The target is the BolA protein from Fagaceae.

Target sequence: MGSRVVVTRANRIKAKLQSALEATALEIDDVSYQHAGHAAVRASTAEGQSETHFNVKIVSPKFDGQSLLKRHRLVYDALADELHSGLHALSIVANTPQEAEAKAKTQNPIPNK

Starting minibinder sequence: QNFPQTPEGIENRRFIREQIARYRRIYREGDSRSYVRFDIDEMIEAARDALSPEEAEEYTREFEAILQ

Here is the predicted structure of the unmutated complex.
Amino acid sequence: MGSRVVVTRANRIKAKLQSALEATALEIDDVSYQHAGHAAVRASTAEGQSETHFNVKIVSPKFDGQSLLKRHRLVYDALADELHSGLHALSIVANTPQEAEAKAKTQNPIPNK
Amino acid sequence: QNFPQTPEGIENRRFIREQIARYRRIYREGDSRSYVRFDIDEMIEAARDALSPEEAEEYTREFEAILQ
């Protein structure tokens, strides 16, 4: 008999986005503590009801050629079960690998202005 | 005009309507209003990018009404 493992919503989101969108980079930040005072969070102390607000940054080749709306739709579709079981709000940054590389270059220290 | 909608357009409109319903529930509860405001602004921009100007304007009005 193995030990019981509680799978967090953050881990389920990671697995679902990796599986559905072949994500090459994922940053998933549970920001529910910033909203801990609202009634839904305080009233929902059951498992999974306290992990309600997430910032998701995802890099996926499946976003290539896709509009911003389609990228959001793909993420929401991948997380449908979570959205129906207590995931309350998402903030999504959805880039292709090429877009992510371009952003990384602009964030590197560069001598000119 | 009653031209058939493309499959992509149908999915886009369904998704937007689902988001409007979700944001209405969240906003009515008084929960995360600044967070929801940010998300609504992104959805308005996404609609303008993906839909005709007429459709995007109609959805923009629905999104802005949530913030009232």

All structures and changes in binding described here were predicted, not measured.

The first mutant carried E29Q, and the predicted outcome for binding was essentially no change. The binder's Glu29, in helix 1, only grazed the target's His88, and glutamine found no steady partner. A hydrogen bond from binder Asp31 to that histidine also disappeared, at no evident cost. The starting design remained the best so far.

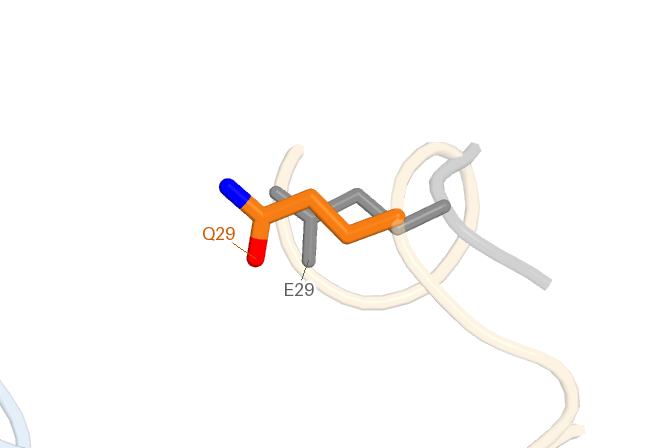
E29Q is shown with the old binder laid onto the new pose, the old side chain gray and the new one orange; target residues, blue in close-ups, are too distant to be drawn here. Throughout, dashed lines are the polar contacts of just the one model drawn; the text follows the consensus of the predictions, so the two can differ.

Introduced into the starting design, F15T produced a large loss in predicted binding. Phe15, in binder helix 1, had rested against Leu69, His72, Arg73 and Tyr76 of a target helix, whereas the mutant could not be placed on the target with confidence. A small, polar threonine probably could not cover the surface that the ring had spanned. Phe15 stayed.

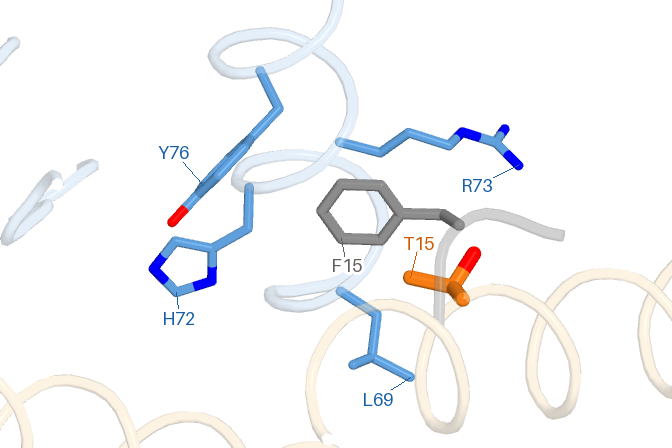
F15T is shown with target residues Leu69, His72, Arg73 and Tyr76.

The computed outcome of S32N for engagement of the target was no real change. Ser32, in the binder's loop, had hydrogen-bonded to target His35, while asparagine lay against target His53 instead. One contact may have made up for the other, and the mutation was not kept.

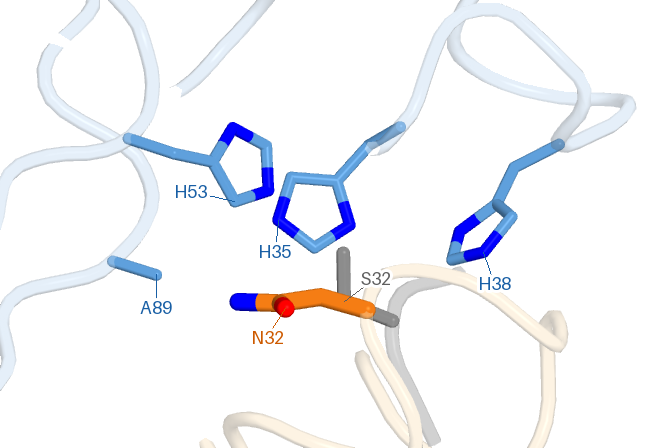
S32N is shown with target residues His35, His38, His53 and Ala89.

Judged against the starting design, the E11A mutant's predicted hold on the target was firmer. Glu11, in binder helix 1, had formed a salt bridge with target Arg73, which alanine hardly reached. The hydrogen bond from binder Asp31 to target His88 was lost too, while binder Glu42 gained packing against target Ser91. These contacts did not readily explain the gain, although an exposed salt bridge often contributes little because water competes for both charges. E11A was carried forward.

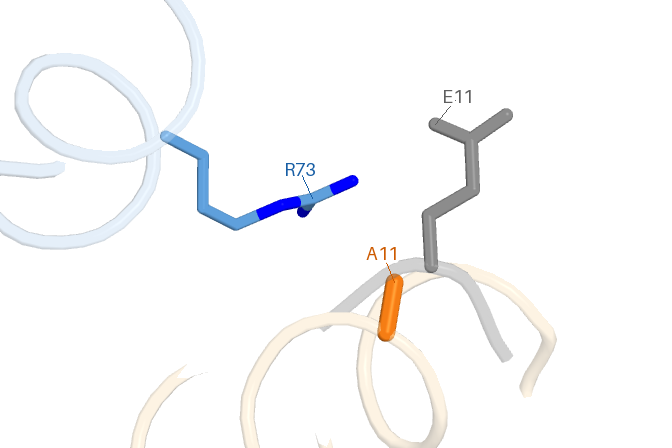
E11A is shown with target residue Arg73.

Adding F38R made predicted binding much stronger. Phe38, in binder helix 2, had leaned on Ser91 in a target strand, yet arginine made no lasting contact. Elsewhere, binder Arg22, Ile26 and Glu29 gained packing against target Tyr76, Ala89 and His38, respectively, while binder Glu42 lost its contacts with target Ser91 and Ile92. Removing a rigid ring may have let the binder settle differently, but the contacts left the size of the gain unexplained. E11A/F38R became the best design so far.

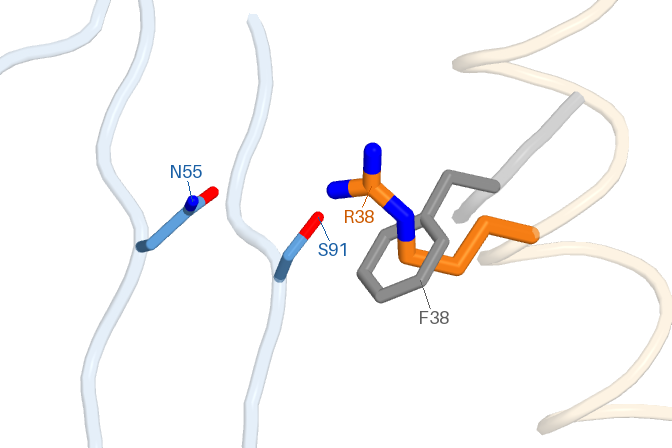
F38R is shown with target residues Asn55 and Ser91.

The next mutation was F15L, and the expected outcome for binding was a steep decline. Leucine still touched the target's His72, Arg73 and Tyr76 but no longer reached Leu69, and binder Glu29 lost a hydrogen bond to target His88. Taken with the threonine mutant, this suggested that hydrophobic character alone was insufficient and that the site needed the breadth of the ring. Phenylalanine was retained.

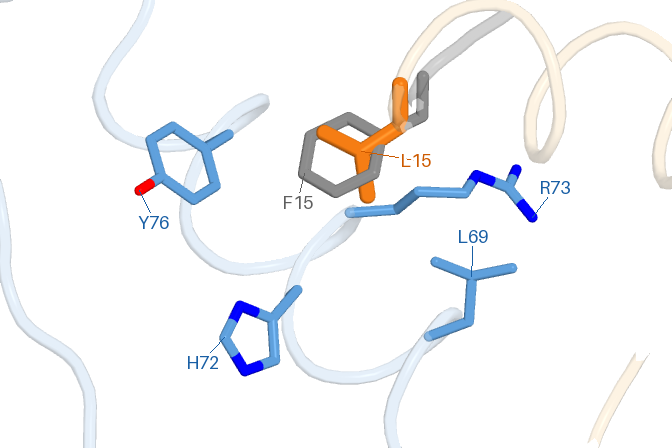
F15L is shown with target residues Leu69, His72, Arg73 and Tyr76.

Introduced into the best design so far, Q19V produced no net change in modelled binding. In binder helix 1, valine preserved the packing of Gln19 against target Tyr76 but could not supply its hydrogen bond. Binder Arg22 shifted from that tyrosine to target Leu83 and the backbone of Leu87 and His88, while binder Glu29 let go of target His38 and His88. The gains and losses apparently balanced, and Gln19 stayed.

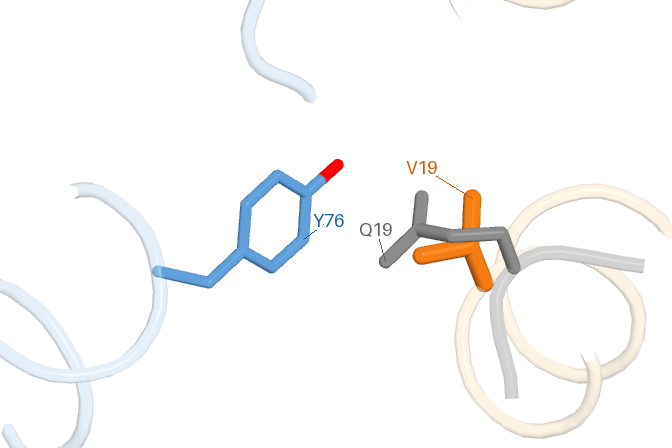
Q19V is shown with target residue Tyr76.

The predicted outcome of D39L for engagement of the target was an improvement. Asp39, in binder helix 2, had both hydrogen-bonded to and pressed against target Ser91; leucine kept only the packing. Binder Arg38 now bonded to that serine, and binder Tyr35 gained contact with target Val31 and a hydrogen bond to the backbone of target Phe54, though binder Ile26 and Glu29 lost contacts. Leucine plausibly covered the strand without the cost of shielding a charge from water. E11A/F38R/D39L became the best design so far.

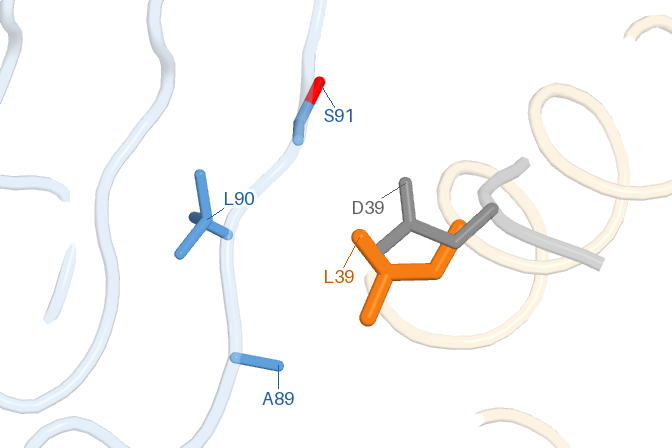
D39L is shown with target residues Ala89, Leu90 and Ser91.

Judged against that design, the E42W mutant's computed hold was looser. Glu42, in binder helix 2, had been back against target Ser91 and Ile92, hydrogen-bonding to the serine and to the isoleucine's backbone. Tryptophan kept the backbone bond and reached target His72 and Val93, but left Ser91, against which binder Arg38 also stopped packing. New contacts here and elsewhere seemingly did not repay the losses at the serine, and the mutation was dropped.

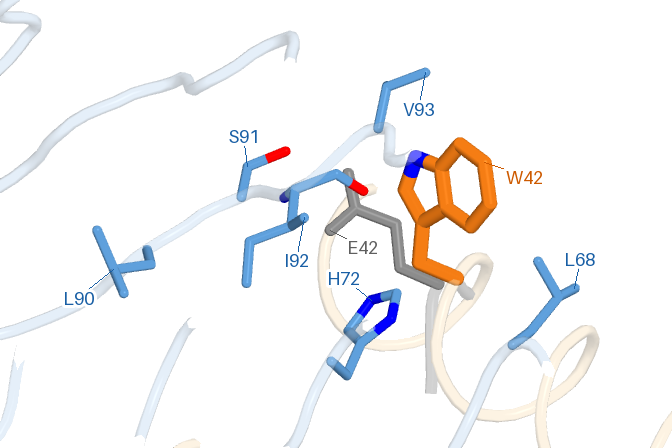
E42W is shown with target residues including His72, Ser91, Ile92 and Val93.

R22F made predicted binding no different. Arg22, in binder helix 1, had lain against target Tyr76 and Ala89 and hydrogen-bonded to the backbone of target His88. Phenylalanine kept the same neighbours but replaced the bond with packing, apparently an even trade. Arginine remained.

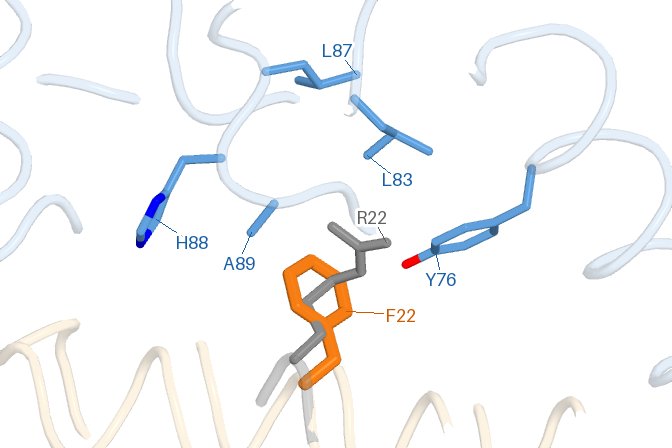
R22F is shown with target residues including Tyr76, His88 and Ala89.

The binder's loop then received D31L, and the modelled outcome was no appreciable change. Asp31 had touched and hydrogen-bonded to target His53; leucine gave up the bond but lay against both that residue and target His35. Histidine rings offer polar edges and flat faces, which may explain why either side chain served. Asp31 was retained.

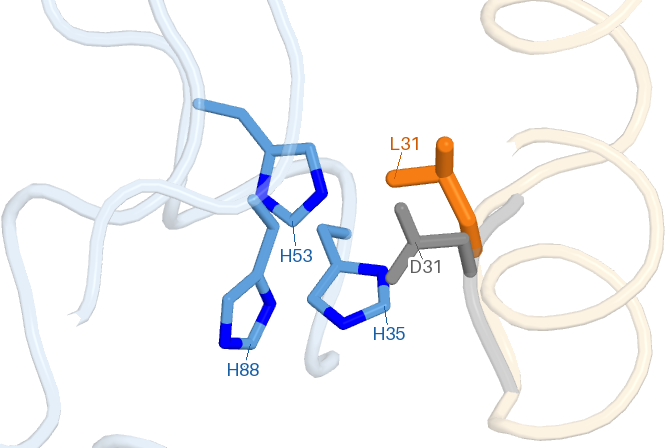
D31L is shown with target residues His35, His53 and His88.

Placed in the best design so far, S34A produced no net change in expected binding. Ser34, in binder helix 2, had only brushed target His35, and alanine had no consistent contact. The hydroxyl appeared to add little, and the mutation was not carried forward.

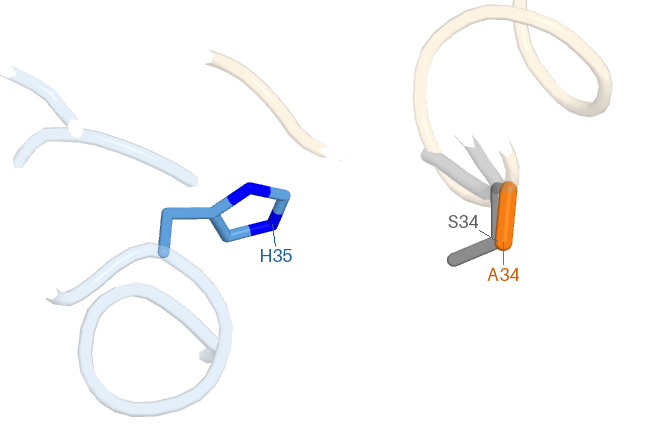
S34A is shown with target residue His35.

For E45K, the predicted outcome for engagement of the target was no change. Glutamate and lysine at this position in binder helix 2 both rested on target Leu68. The contact probably relied on the hydrocarbon part of either side chain, whatever the charge at its tip. Glu45 stayed.

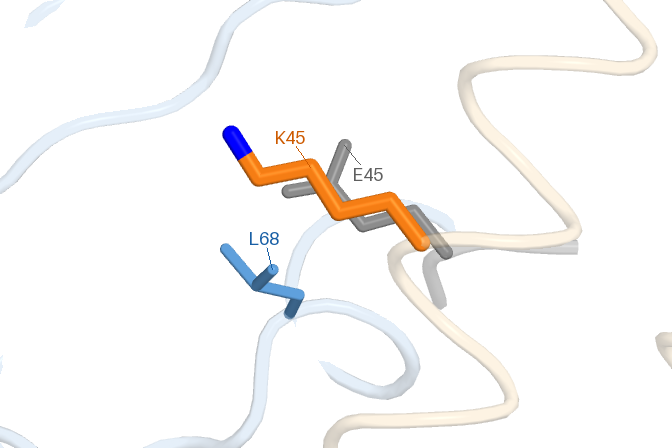
E45K is shown with target residue Leu68.

Compared with the best design so far, the Q19M mutant's computed hold was neither firmer nor looser. Methionine stayed against target Tyr76 without the glutamine's hydrogen bond, and binder Ile26 gained contact with target Ala89. As with valine, the bond seemed dispensable while the packing remained. The mutation was not adopted.

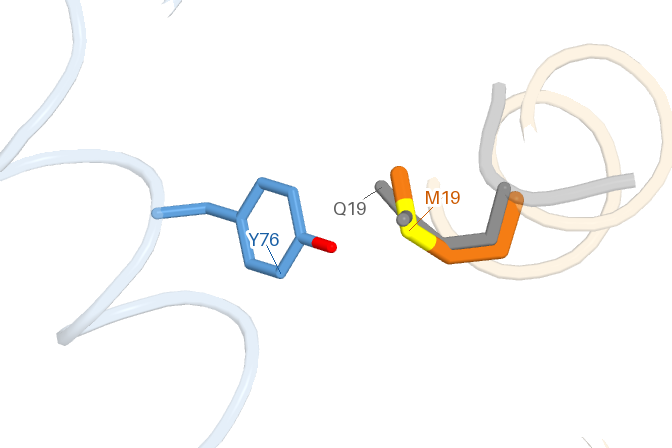
Q19M is shown with target residue Tyr76.

L39W made predicted binding weaker. Where binder Leu39 had touched only target Ser91, tryptophan also reached His35, His53 and Ala89, but binder Arg38 lost its hydrogen bond to the serine. The large ring may have crowded its neighbours, so a medium-sized nonpolar side chain appeared to suit this position better than either tryptophan or aspartate. Leucine was kept.

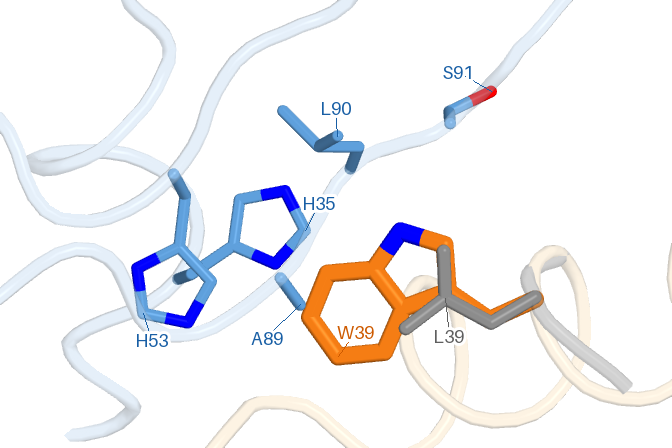
L39W is shown with target residues including His35, His53, Ala89 and Ser91.

Another mutant carried N12Y, and the predicted outcome for binding was a sharp decline. Asn12, in binder helix 1, had sat against target Leu69 and hydrogen-bonded to target Arg73. With tyrosine, no reliable arrangement of the complex emerged. The ring was perhaps too large to fit beside the target helix, and Asn12 stayed.

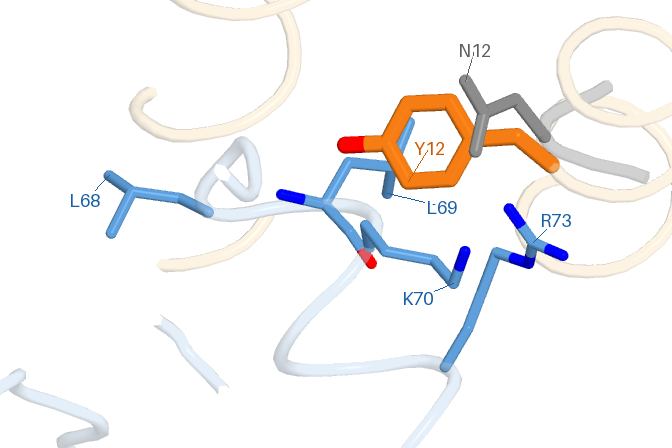
N12Y is shown laid onto the earlier design's pose, with target residues Leu68, Leu69, Lys70 and Arg73.

Introduced into the best design so far, E42F produced a loss in computed binding. Phenylalanine touched target His72 but gave up the glutamate's contacts with target Ser91 and Ile92. Binder Arg38 also parted from the serine, and binder Tyr35 exchanged target Val31 for Ala89. Both aromatic replacements thus disturbed the contacts around target Ser91, a likely reason that glutamate fared better. E42F was set aside.

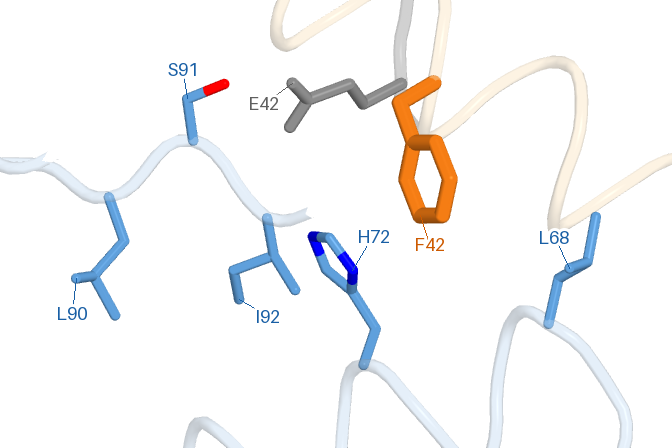
E42F is shown with target residues including His72, Ser91 and Ile92.

The best design overall was E11A/F38R/D39L, which was predicted to bind far better than the start and had a confidently modelled interface.

Final sequence: QNFPQTPEGIANRRFIREQIARYRRIYREGDSRSYVRRLIDEMIEAARDALSPEEAEEYTREFEAILQ

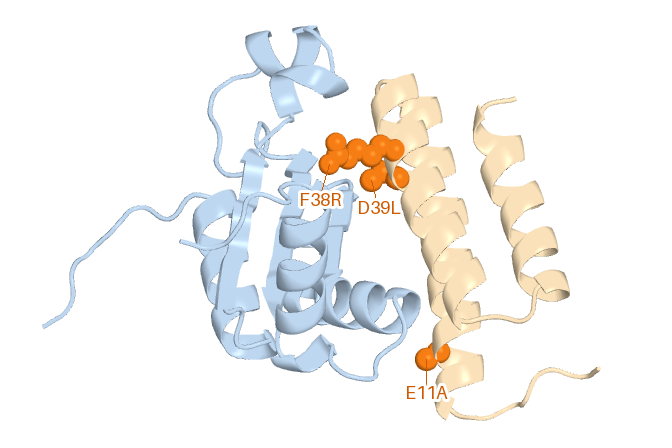
The whole final complex is shown with the target pale blue, the binder pale orange and the side chains that differ from the start as orange spheres.

Against the target helix bearing Leu69, His72, Arg73 and Tyr76, the predictions favored a broad aromatic ring at binder position 15 and a compact polar residue at 12. Shrinking Phe15 or replacing Asn12 with tyrosine brought the largest computed losses. At binder position 11, alanine was preferred to glutamate despite the salt bridge it gave up.

Along the target strand bearing Ser91 and Ile92, the predictions favored arginine over phenylalanine at binder position 38, a medium-sized nonpolar leucine at 39 and a hydrogen-bonding glutamate at 42. They argued against aromatic bulk at all three, even when it touched more of the target. Binder Tyr35 also made extensive modelled contacts on this side but was never varied, so its importance remained untested. Binder positions 19, 22, 29, 31, 32, 34 and 45 accepted the single mutations tried with little predicted effect, which made them the likeliest places to tolerate further change.